Designing a minibinder against Halomonas Cmr5

The target is Cmr5 from Halomonas, a protein associated with the CRISPR type III-B/RAMP module; the sequence used may represent one domain of it. The binding site is mostly helical, joining a stretch near the N terminus to one near the C terminus.

Target sequence: MPPTMIRELREKAAAARQRRDYHHRQFNQALANLKTLGSHCPGVSCPRVQAAGLVLAKATRSEVHAPFMTFADAIRDHARDLPKNSRGDGVKRLANRAVGYMRELAHHVDREAAAQRELQLFQYTLETIEAGTQAAKDSEASETASARWAK

The starting binder, 88 residues long: SVSPAETAETLRQIDSIGDGDEGVEADAELAMAIFVKIRKEANDEDGGEMSDATLLKLMKLVDKIRKNRKLLALFALHLQKYLRENSQ

Folding the sequences together gives this model.
Amino acid sequence: MPPTMIRELREKAAAARQRRDYHHRQFNQALANLKTLGSHCPGVSCPRVQAAGLVLAKATRSEVHAPFMTFADAIRDHARDLPKNSRGDGVKRLANRAVGYMRELAHHVDREAAAQRELQLFQYTLETIEAGTQAAKDSEASETASARWAK
Amino acid sequence: SVSPAETAETLRQIDSIGDGDEGVEADAELAMAIFVKIRKEANDEDGGEMSDATLLKLMKLVDKIRKNRKLLALFALHLQKYLRENSQ
């Protein structure tokens, strides 16, 4: 059975890896949902919103912010142009969903990065302990060899 | 829970660890005591995530230990002794 403290460090590293992988998957799911939202623009038939939505639908993990801002701006401009007593339920619902998914993306990328830092630190700590254990063994072996030669 | 003042004190103790041979045995004992304290903090924190303060202390301690080969070896020996005494 491995010593309790080393087991604890390994368990913490495994937990950090699981959190990183979970948030990575959740980011990708939220991104897919945002892209689908852009593709369909449910409840909104404005050509400029729809055009910005199609650009957003092609976004990647590394290039989503600018397409999202263009989409959000188009939605805002469309909402501003609606008649004063218009319900605007479709525009409001589309905006709220888009912002919601973008908030999910921001949350999950942040939590993924935090989990990655934890994982790296626990791995670094484990590697340090292994290096120290090896250094101690090397010193013991050298002392034993020297003692034999002194005879 | 750990106060900001206690964190600052622990960080000062880590900074006091030298990178030379003089006092390395005392430095190894201090490093081991700090490591045990950090382990206790990590185990007391809920949710399985370490606080930023605990992470910072662990990172700085491990960096110090790695910079001095004699300290690294002595720390490992102290850790092995601690683990044997607490592995029941």
């Amino acid at each position: 059975m491995p010593p309790t403290m080393i087991r604890e460090l390994r368990e913490k590293a495994a937990a950090a890896r699981q959190r990183r992988d979970y948030h990575h998957r959740q980011f990708n799911q939220a991104l897919a949902n945002l892209k689908t939202l852009g593709s369909h623009c449910p409840g909104v038939s404005c050509p400029r919103v729809q055009a910005a939505g199609l650009v957003l639908a092609k976004a990647t993990r590394s290039e989503v912010h600018a397409p999202f801002m263009t989409f959000a701006d188009a939605i805002r401009d469309h909402a501003r142009d609606l008649p004063k007593n218009s319900r605007g339920d479709g525009v409001k619902r589309l905006a709220n969903r888009a912002v919601g998914y973008m908030r999910e993306l921001a949350h999950h990328v942040d939590r993924e990065a935090a989990a990655q830092r934890e994982l790296q630190l626990f791995q670094y700590t484990l590697e340090t302990i292994e290096a120290g254990t090896q250094a101690a063994k090397d010193s013991e072996a050298s002392e034993t060899a020297s003692a034999r030669w002194a005879k | 829970s750990v106060s900001p003042a206690e964190t600052a004190e622990t960080l000062r103790q880590i900074d006091s660890i030298g990178d030379g041979d003089e006092g390395v045995e005392a430095d190894a004992e201090l490093a081991m005591a700090i490591f045990v304290k950090i382990r206790k903090e990590a185990n007391d924190e809920d949710g399985g995530e370490m606080s930023d303060a605990t992470l910072l202390k662990l990172m700085k301690l491990v960096d110090k230990i790695r910079k001095n080969r004699k300290l690294l070896a002595l720390f490992a020996l102290h850790l092995q002794k601690y683990l044997r005494e607490n592995s029941q």

Every structure here is predicted, and every outcome is inferred from those structures rather than measured. Each candidate is compared with the parent sequence, the best design so far. Substitutions are always in the binder, and residues are the binder's unless identified as the target's.

Q: In helix 2, Arg39 rests against target Met5 and forms a salt bridge with target Glu8. What does R39N do?

A: It comes out behind in the prediction, and the parent stays. No reliable binding pose emerges. Asparagine may be too short to cover the methionine while reaching the glutamate.

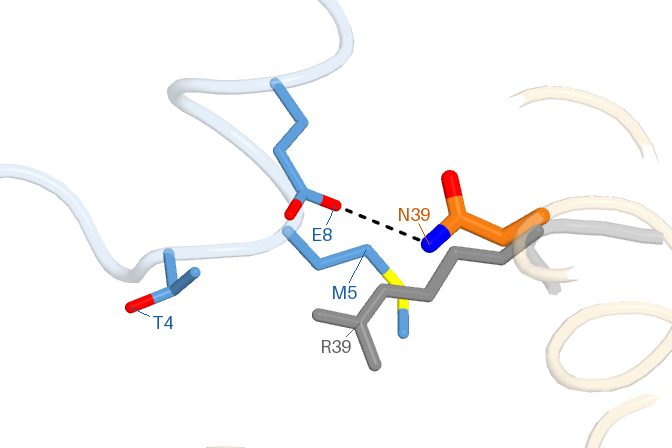
R39N near target Thr4, Met5 and Glu8, with the old side chain gray, the new one orange and target residues blue. The close-ups each come from a single predicted structure, whose polar contacts are dashed; the text counts only contacts that most of the models share.

Q: Phe35 lies against target Met5 and Thr125, loop residue Gly48 grazes target Arg19, and Tyr82 in helix 4 contacts target Met5. How do F35L, G48N and Y82L fare together?

A: The modelled interface deteriorates sharply, leaving no trustworthy pose. Removing the aromatic rings around target Met5 is a plausible cause, though no single substitution can be blamed.

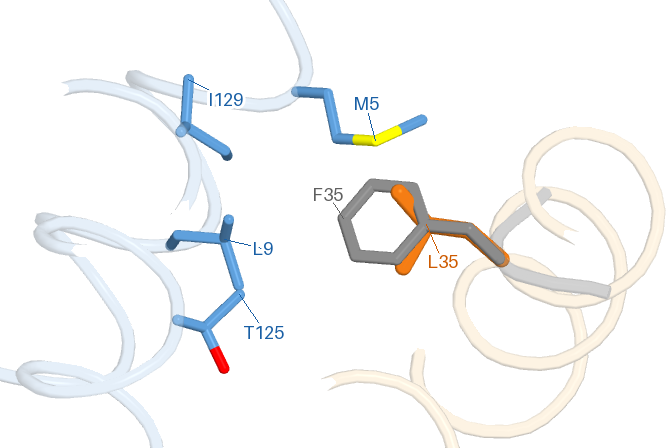
F35L beside target Met5, Leu9, Thr125 and Ile129.

Q: Arg39 still contacts target Met5 and pairs with target Glu8. What happens with R39Y?

A: It ranks better and becomes the parent. Tyrosine keeps the methionine contact and hydrogen-bonds to the glutamate, although Leu83 loses touch with target Ile6. Taken with the asparagine result, this suggests that reach and packing surface matter more here than positive charge.

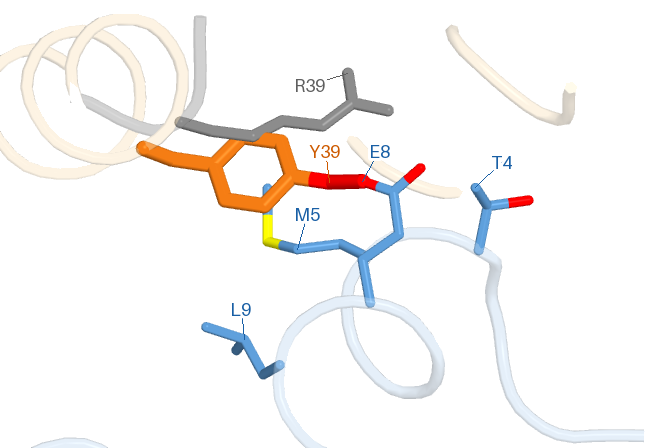
R39Y with target Thr4, Met5, Glu8 and Leu9.

Q: Ala42, also in helix 2, only brushes target Lys12. How does A42M compare?

A: Predicted binding is improved, and the substitution is carried forward. Methionine reaches target Phe122, probably filling hydrophobic space that alanine leaves empty.

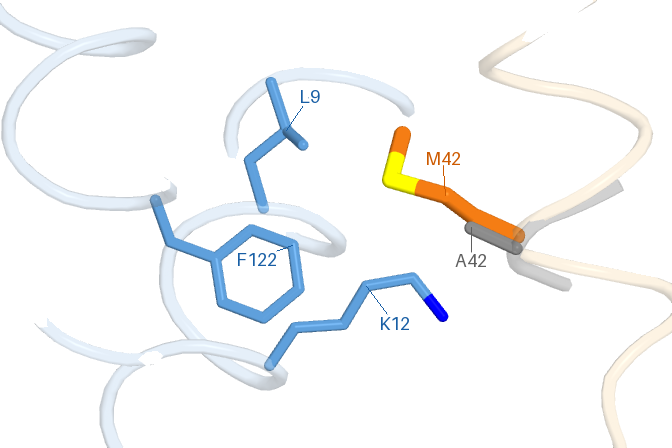
A42M among target Leu9, Lys12 and Phe122.

Q: Arg69 in helix 4 touches target Ala135 and forms a salt bridge with target Asp138. What is the effect of R69L?

A: It is predicted to be harmful and is dropped. Leucine loses the salt bridge and hardly reaches the alanine, while Gly48 loses a backbone hydrogen bond to target Arg19. A hydrophobic side chain may be poorly suited beside the aspartate.

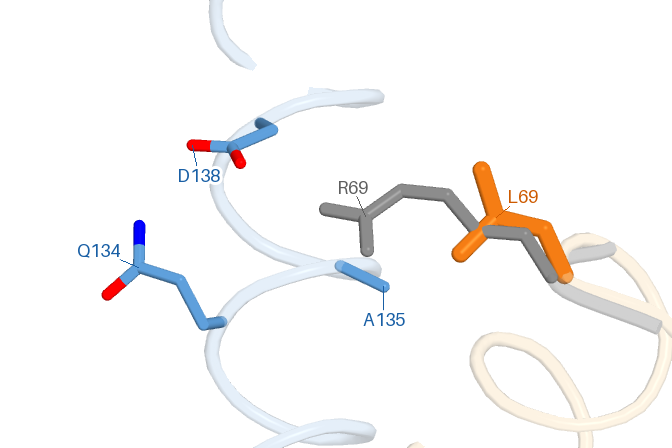
R69L near target Gln134, Ala135 and Asp138.

Q: Met59 in helix 3 makes only glancing contact with target Leu121. What about M59Q?

A: Predicted binding is essentially unchanged, so the parent stays. Glutamine settles against the leucine, and Met42 gains a backbone hydrogen bond to target Lys12, with no evident benefit.

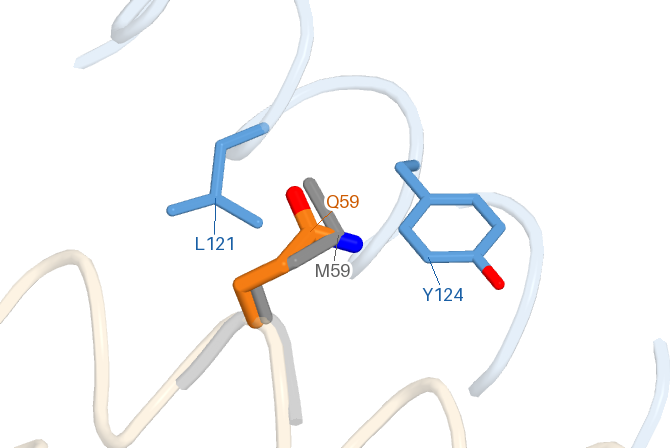
M59Q beside target Leu121 and Tyr124.

Q: In helix 3, Leu55 contacts target Leu121 and Met59 grazes it; in helix 4, Leu83 meets target Pro3 and Met5. How do L55M, M59Q and L83M perform together?

A: The modelled interface improves, and all three enter the parent. Met55 spreads across target Arg117, Glu118 and Leu121, Gln59 contacts that leucine, and Met83 adds target Ile6. Elsewhere, Met42 packs against target Lys12, Gln80 hydrogen-bonds to target Thr133, and Glu49 no longer sits close to the like-charged target Glu118. Since M59Q alone was neutral, the longer, flexible methionines are likely contributors, but neither is tested separately.

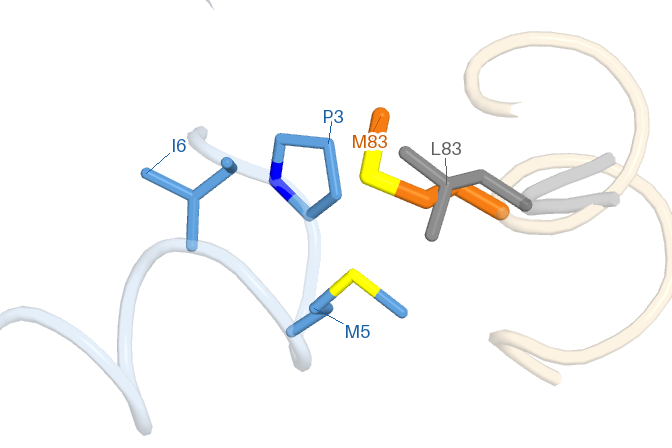
L83M with target Pro3, Met5 and Ile6.

Q: Gly48 hydrogen-bonds through its backbone to target Arg19. What follows from G48I?

A: It is predicted to be harmless but brings no gain, and is not kept. The hydrogen bond survives, presumably because it needs no particular side chain.

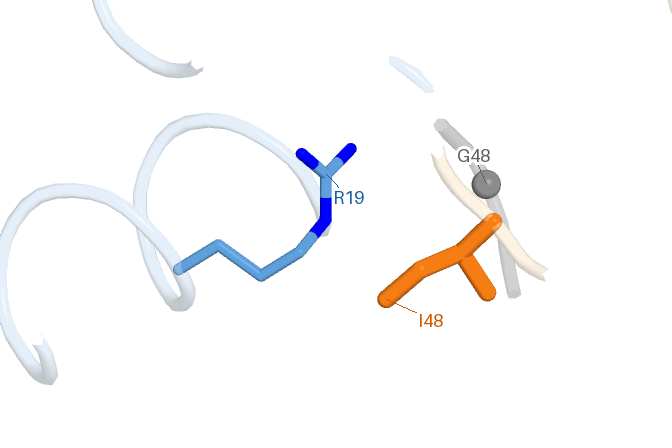
G48I next to target Arg19.

Q: Met42 contacts target Leu9, Lys12 and Phe122. Arg66 in helix 3 lies along target Tyr124 and Thr128, hydrogen-bonding to the latter, and Arg69 meets target Ala135 and Asp138. Where do M42Y, R66N and R69W leave the design?

A: This candidate ranks worse. Tyr42 gives up target Leu9 but hydrogen-bonds to target Glu118, and Asn66 hydrogen-bonds to both its neighbors. Trp69 trades the salt bridge for contact with target Ser139, while Met50 leaves target Leu121. The bulky rings may fit poorly, but the effects cannot be separated.

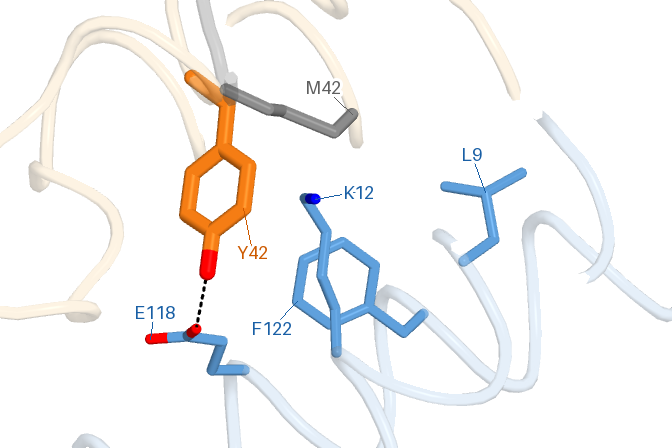
M42Y among target Leu9, Lys12, Glu118 and Phe122.

Q: With Arg69 still touching target Ala135 and paired with target Asp138, how does R69N fare?

A: It ranks about level, and the parent stays. The same contacts disappear as with leucine, so the salt bridge appears dispensable. Polar asparagine may suit this spot better than leucine, although the two are tested in different parents.

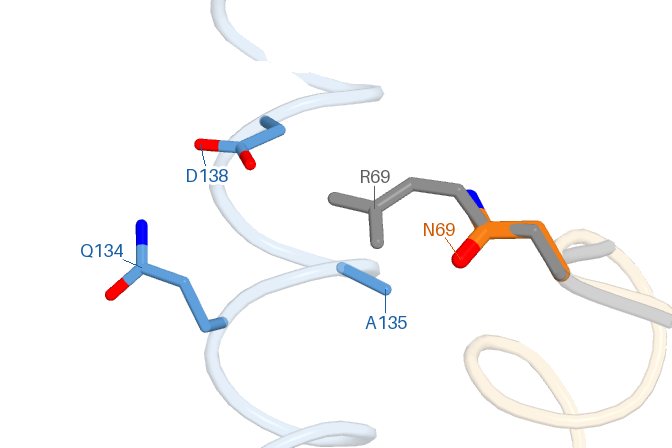
R69N near target Gln134, Ala135 and Asp138.

Q: Leu77 in helix 4 rests on target Ala136. What does L77M do?

A: The prediction hardly moves, and leucine stays. Methionine makes the same contact, suggesting that either hydrophobic side chain serves.

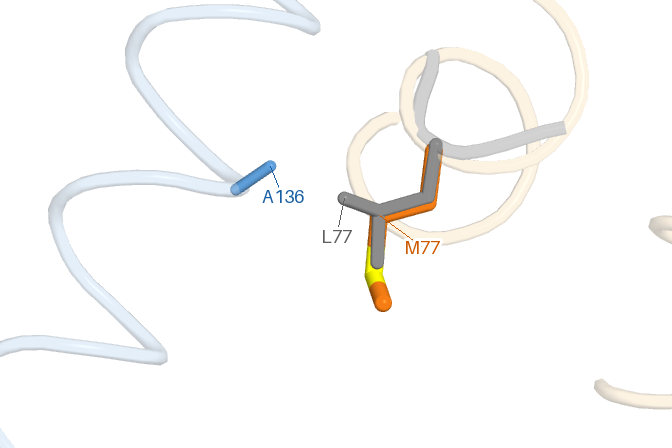
L77M beside target Ala136.

Q: Gly48 bonds to target Arg19, Leu58 in helix 3 contacts target Leu121, and Ala73 in helix 4 sits against target Ala135 and Ala136. What results from G48N, L58Q and A73L?

A: Predicted binding is greatly reduced, with no dependable pose. Glutamine may spoil a hydrophobic contact, or leucine may crowd closely spaced helices. G48N has now appeared in two such candidates, but never alone, so the cause remains open.

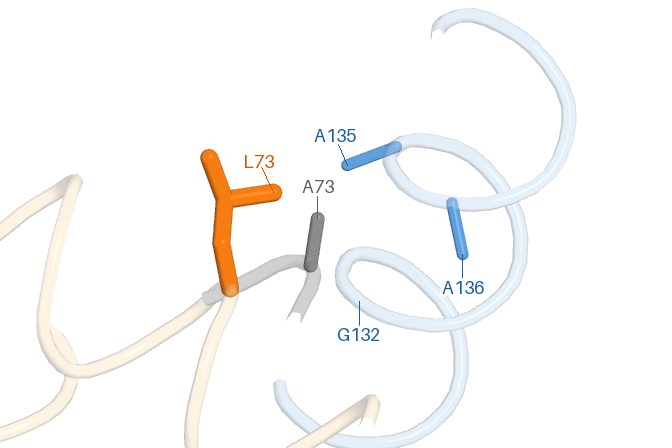
A73L, laid onto the earlier design's pose, with target Gly132, Ala135 and Ala136.

Q: Met42 contacts target Leu9, Lys12 and Phe122; in helix 4, Leu72 covers target Thr128, Ala131 and Gly132, and Leu77 meets target Ala136. How do M42L, L72P and L77F compare?

A: The candidate finishes about even and is not adopted. Leu42 keeps target Lys12 and Phe122, but Pro72 scarcely reaches the target, Phe77 has no stable contact, and Arg69 disengages. Phe35 gains target Ile129 and Val62 gains target Thr125, which may compensate. Still, the contacts do not readily explain the tie, especially as proline usually disturbs helices.

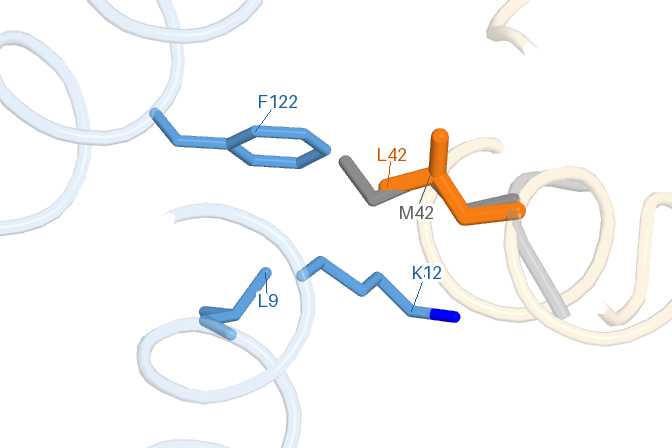
M42L among target Leu9, Lys12 and Phe122.

Q: Ala76 in helix 4 faces target Gly132. What is the effect of A76V?

A: Predicted binding is about the same, so alanine stays. Valine adds target Ile129 and Thr133, but Gln80 loses its hydrogen bond to that threonine, perhaps cancelling the gain.

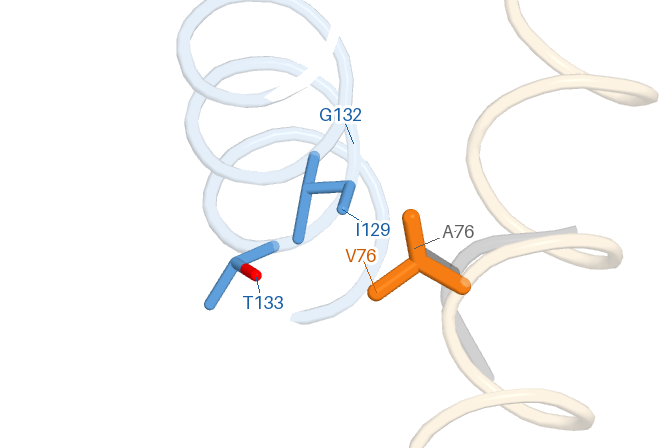
A76V against target Ile129, Gly132 and Thr133.

Q: Loop residue Glu49 touches target Arg19 and forms a salt bridge with target Arg111. Arg66 contacts target Tyr124 and hydrogen-bonds to target Thr128, while Arg69 meets target Ala135 and Asp138. What happens with E49I, R66L and R69N?

A: The combination comes out behind in the prediction. Ile49 and Leu66 preserve packing but lose their polar interactions, Asn69 loses its salt bridge, and the Gly48 and Gln80 hydrogen bonds vanish. As R69N alone was neutral, suspicion falls on the hydrophobic replacements, without singling out either.

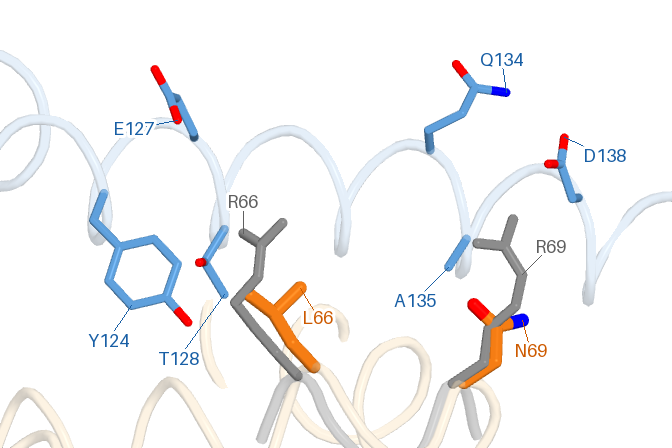
R66L and R69N with target Tyr124, Glu127, Thr128, Gln134, Ala135 and Asp138.

Q: Met42 contacts target Leu9, Lys12 and Phe122, Leu72 covers target Thr128, Ala131 and Gly132, and Leu79 in helix 4 meets target Met5 and Ile129. How do M42A, L72F and L79M fare?

A: They rank far worse. Ala42 offers only a backbone hydrogen bond to target Lys12, whereas Phe72 and Met79 keep their predecessors' partners. Met50 loses target Leu121, and Arg69 disengages. Undoing the helpful A42M probably contributes, though the other substitutions may add strain.

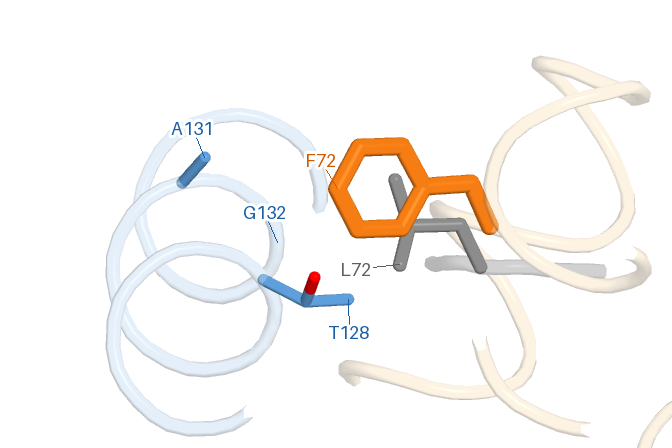
L72F over target Thr128, Ala131 and Gly132.

Q: Val62 in helix 3 contacts target Tyr124 and Thr128, Ala76 faces target Gly132, and loop residue Ser87 skims target Thr4. What do V62L, A76V and S87G do?

A: The modelled interface is neither better nor worse, and the parent stays. Leu62 adds target Thr125, Val76 adds target Ile129 and Thr133, and Gly87 remains peripheral. Gln80 loses its hydrogen bond and Met83 loses target Ile6, possibly offsetting the extra packing.

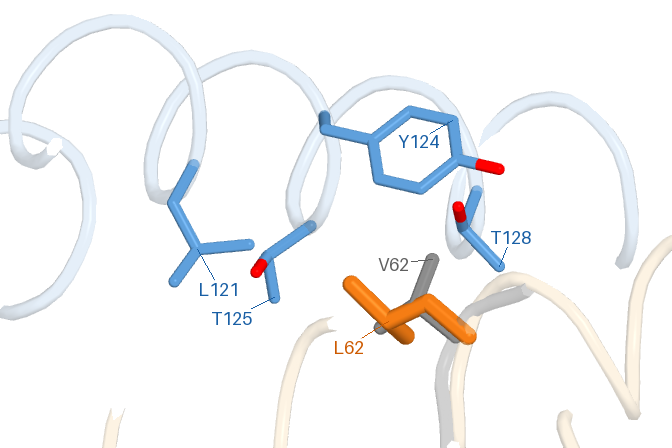
V62L among target Leu121, Tyr124, Thr125 and Thr128.

Q: Arg66 lies along target Tyr124 and Thr128 and hydrogen-bonds to the threonine. How does R66Q compare?

A: It is predicted to make little difference and is not kept. Glutamine preserves both packing and hydrogen bond, so the charge seems unnecessary. Gln59 gains target Tyr124, while Gly48 loses its bond to target Arg19.

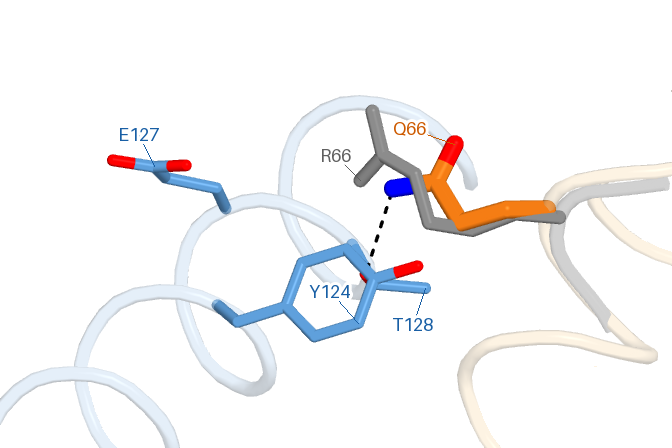
R66Q beside target Tyr124, Glu127 and Thr128.

The best design carries R39Y, A42M, L55M, M59Q and L83M. It ranks far better than the start, and its interface is predicted with confidence.

Final sequence: SVSPAETAETLRQIDSIGDGDEGVEADAELAMAIFVKIYKEMNDEDGGEMSDATMLKLQKLVDKIRKNRKLLALFALHLQKYMRENSQ

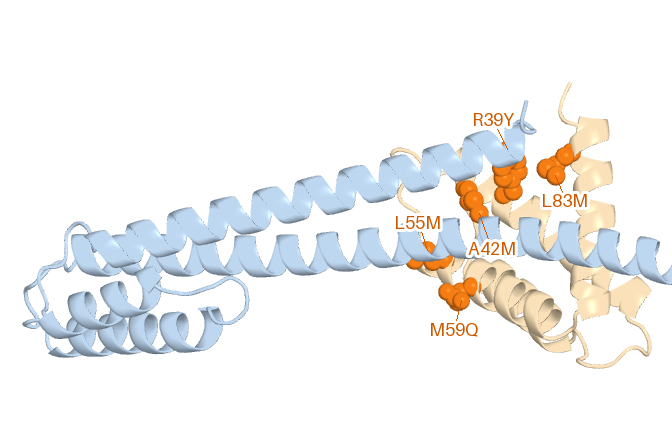
The whole final complex, with the target pale blue, the binder pale orange and side chains that differ from the start as orange spheres.

The predictions favor a binder that surrounds target Met5 with large side chains: Phe35, Tyr39, Leu79, Tyr82 and Met83. The clearest individual gains come from tyrosine at 39, which also hydrogen-bonds to target Glu8, and methionine at 42, which reaches target Phe122. Met50, Met55 and Leu58 supply hydrophobic cover for target Leu121, while the compact Ala73 and Ala76 face the small target residues from Gly132 to Ala136, with valine tolerated at 76.

Around this packing, the predictions favor keeping Glu49 near target Arg111 and polar side chains at 66 and 69, where glutamine and asparagine, respectively, can each replace arginine. They argue against short side chains at 39 and 42 and against leucine at 69. Removing the rings at 35 and 82, making 58 polar, enlarging 73 and introducing Asn48 also look risky, though that evidence comes only from combined substitutions.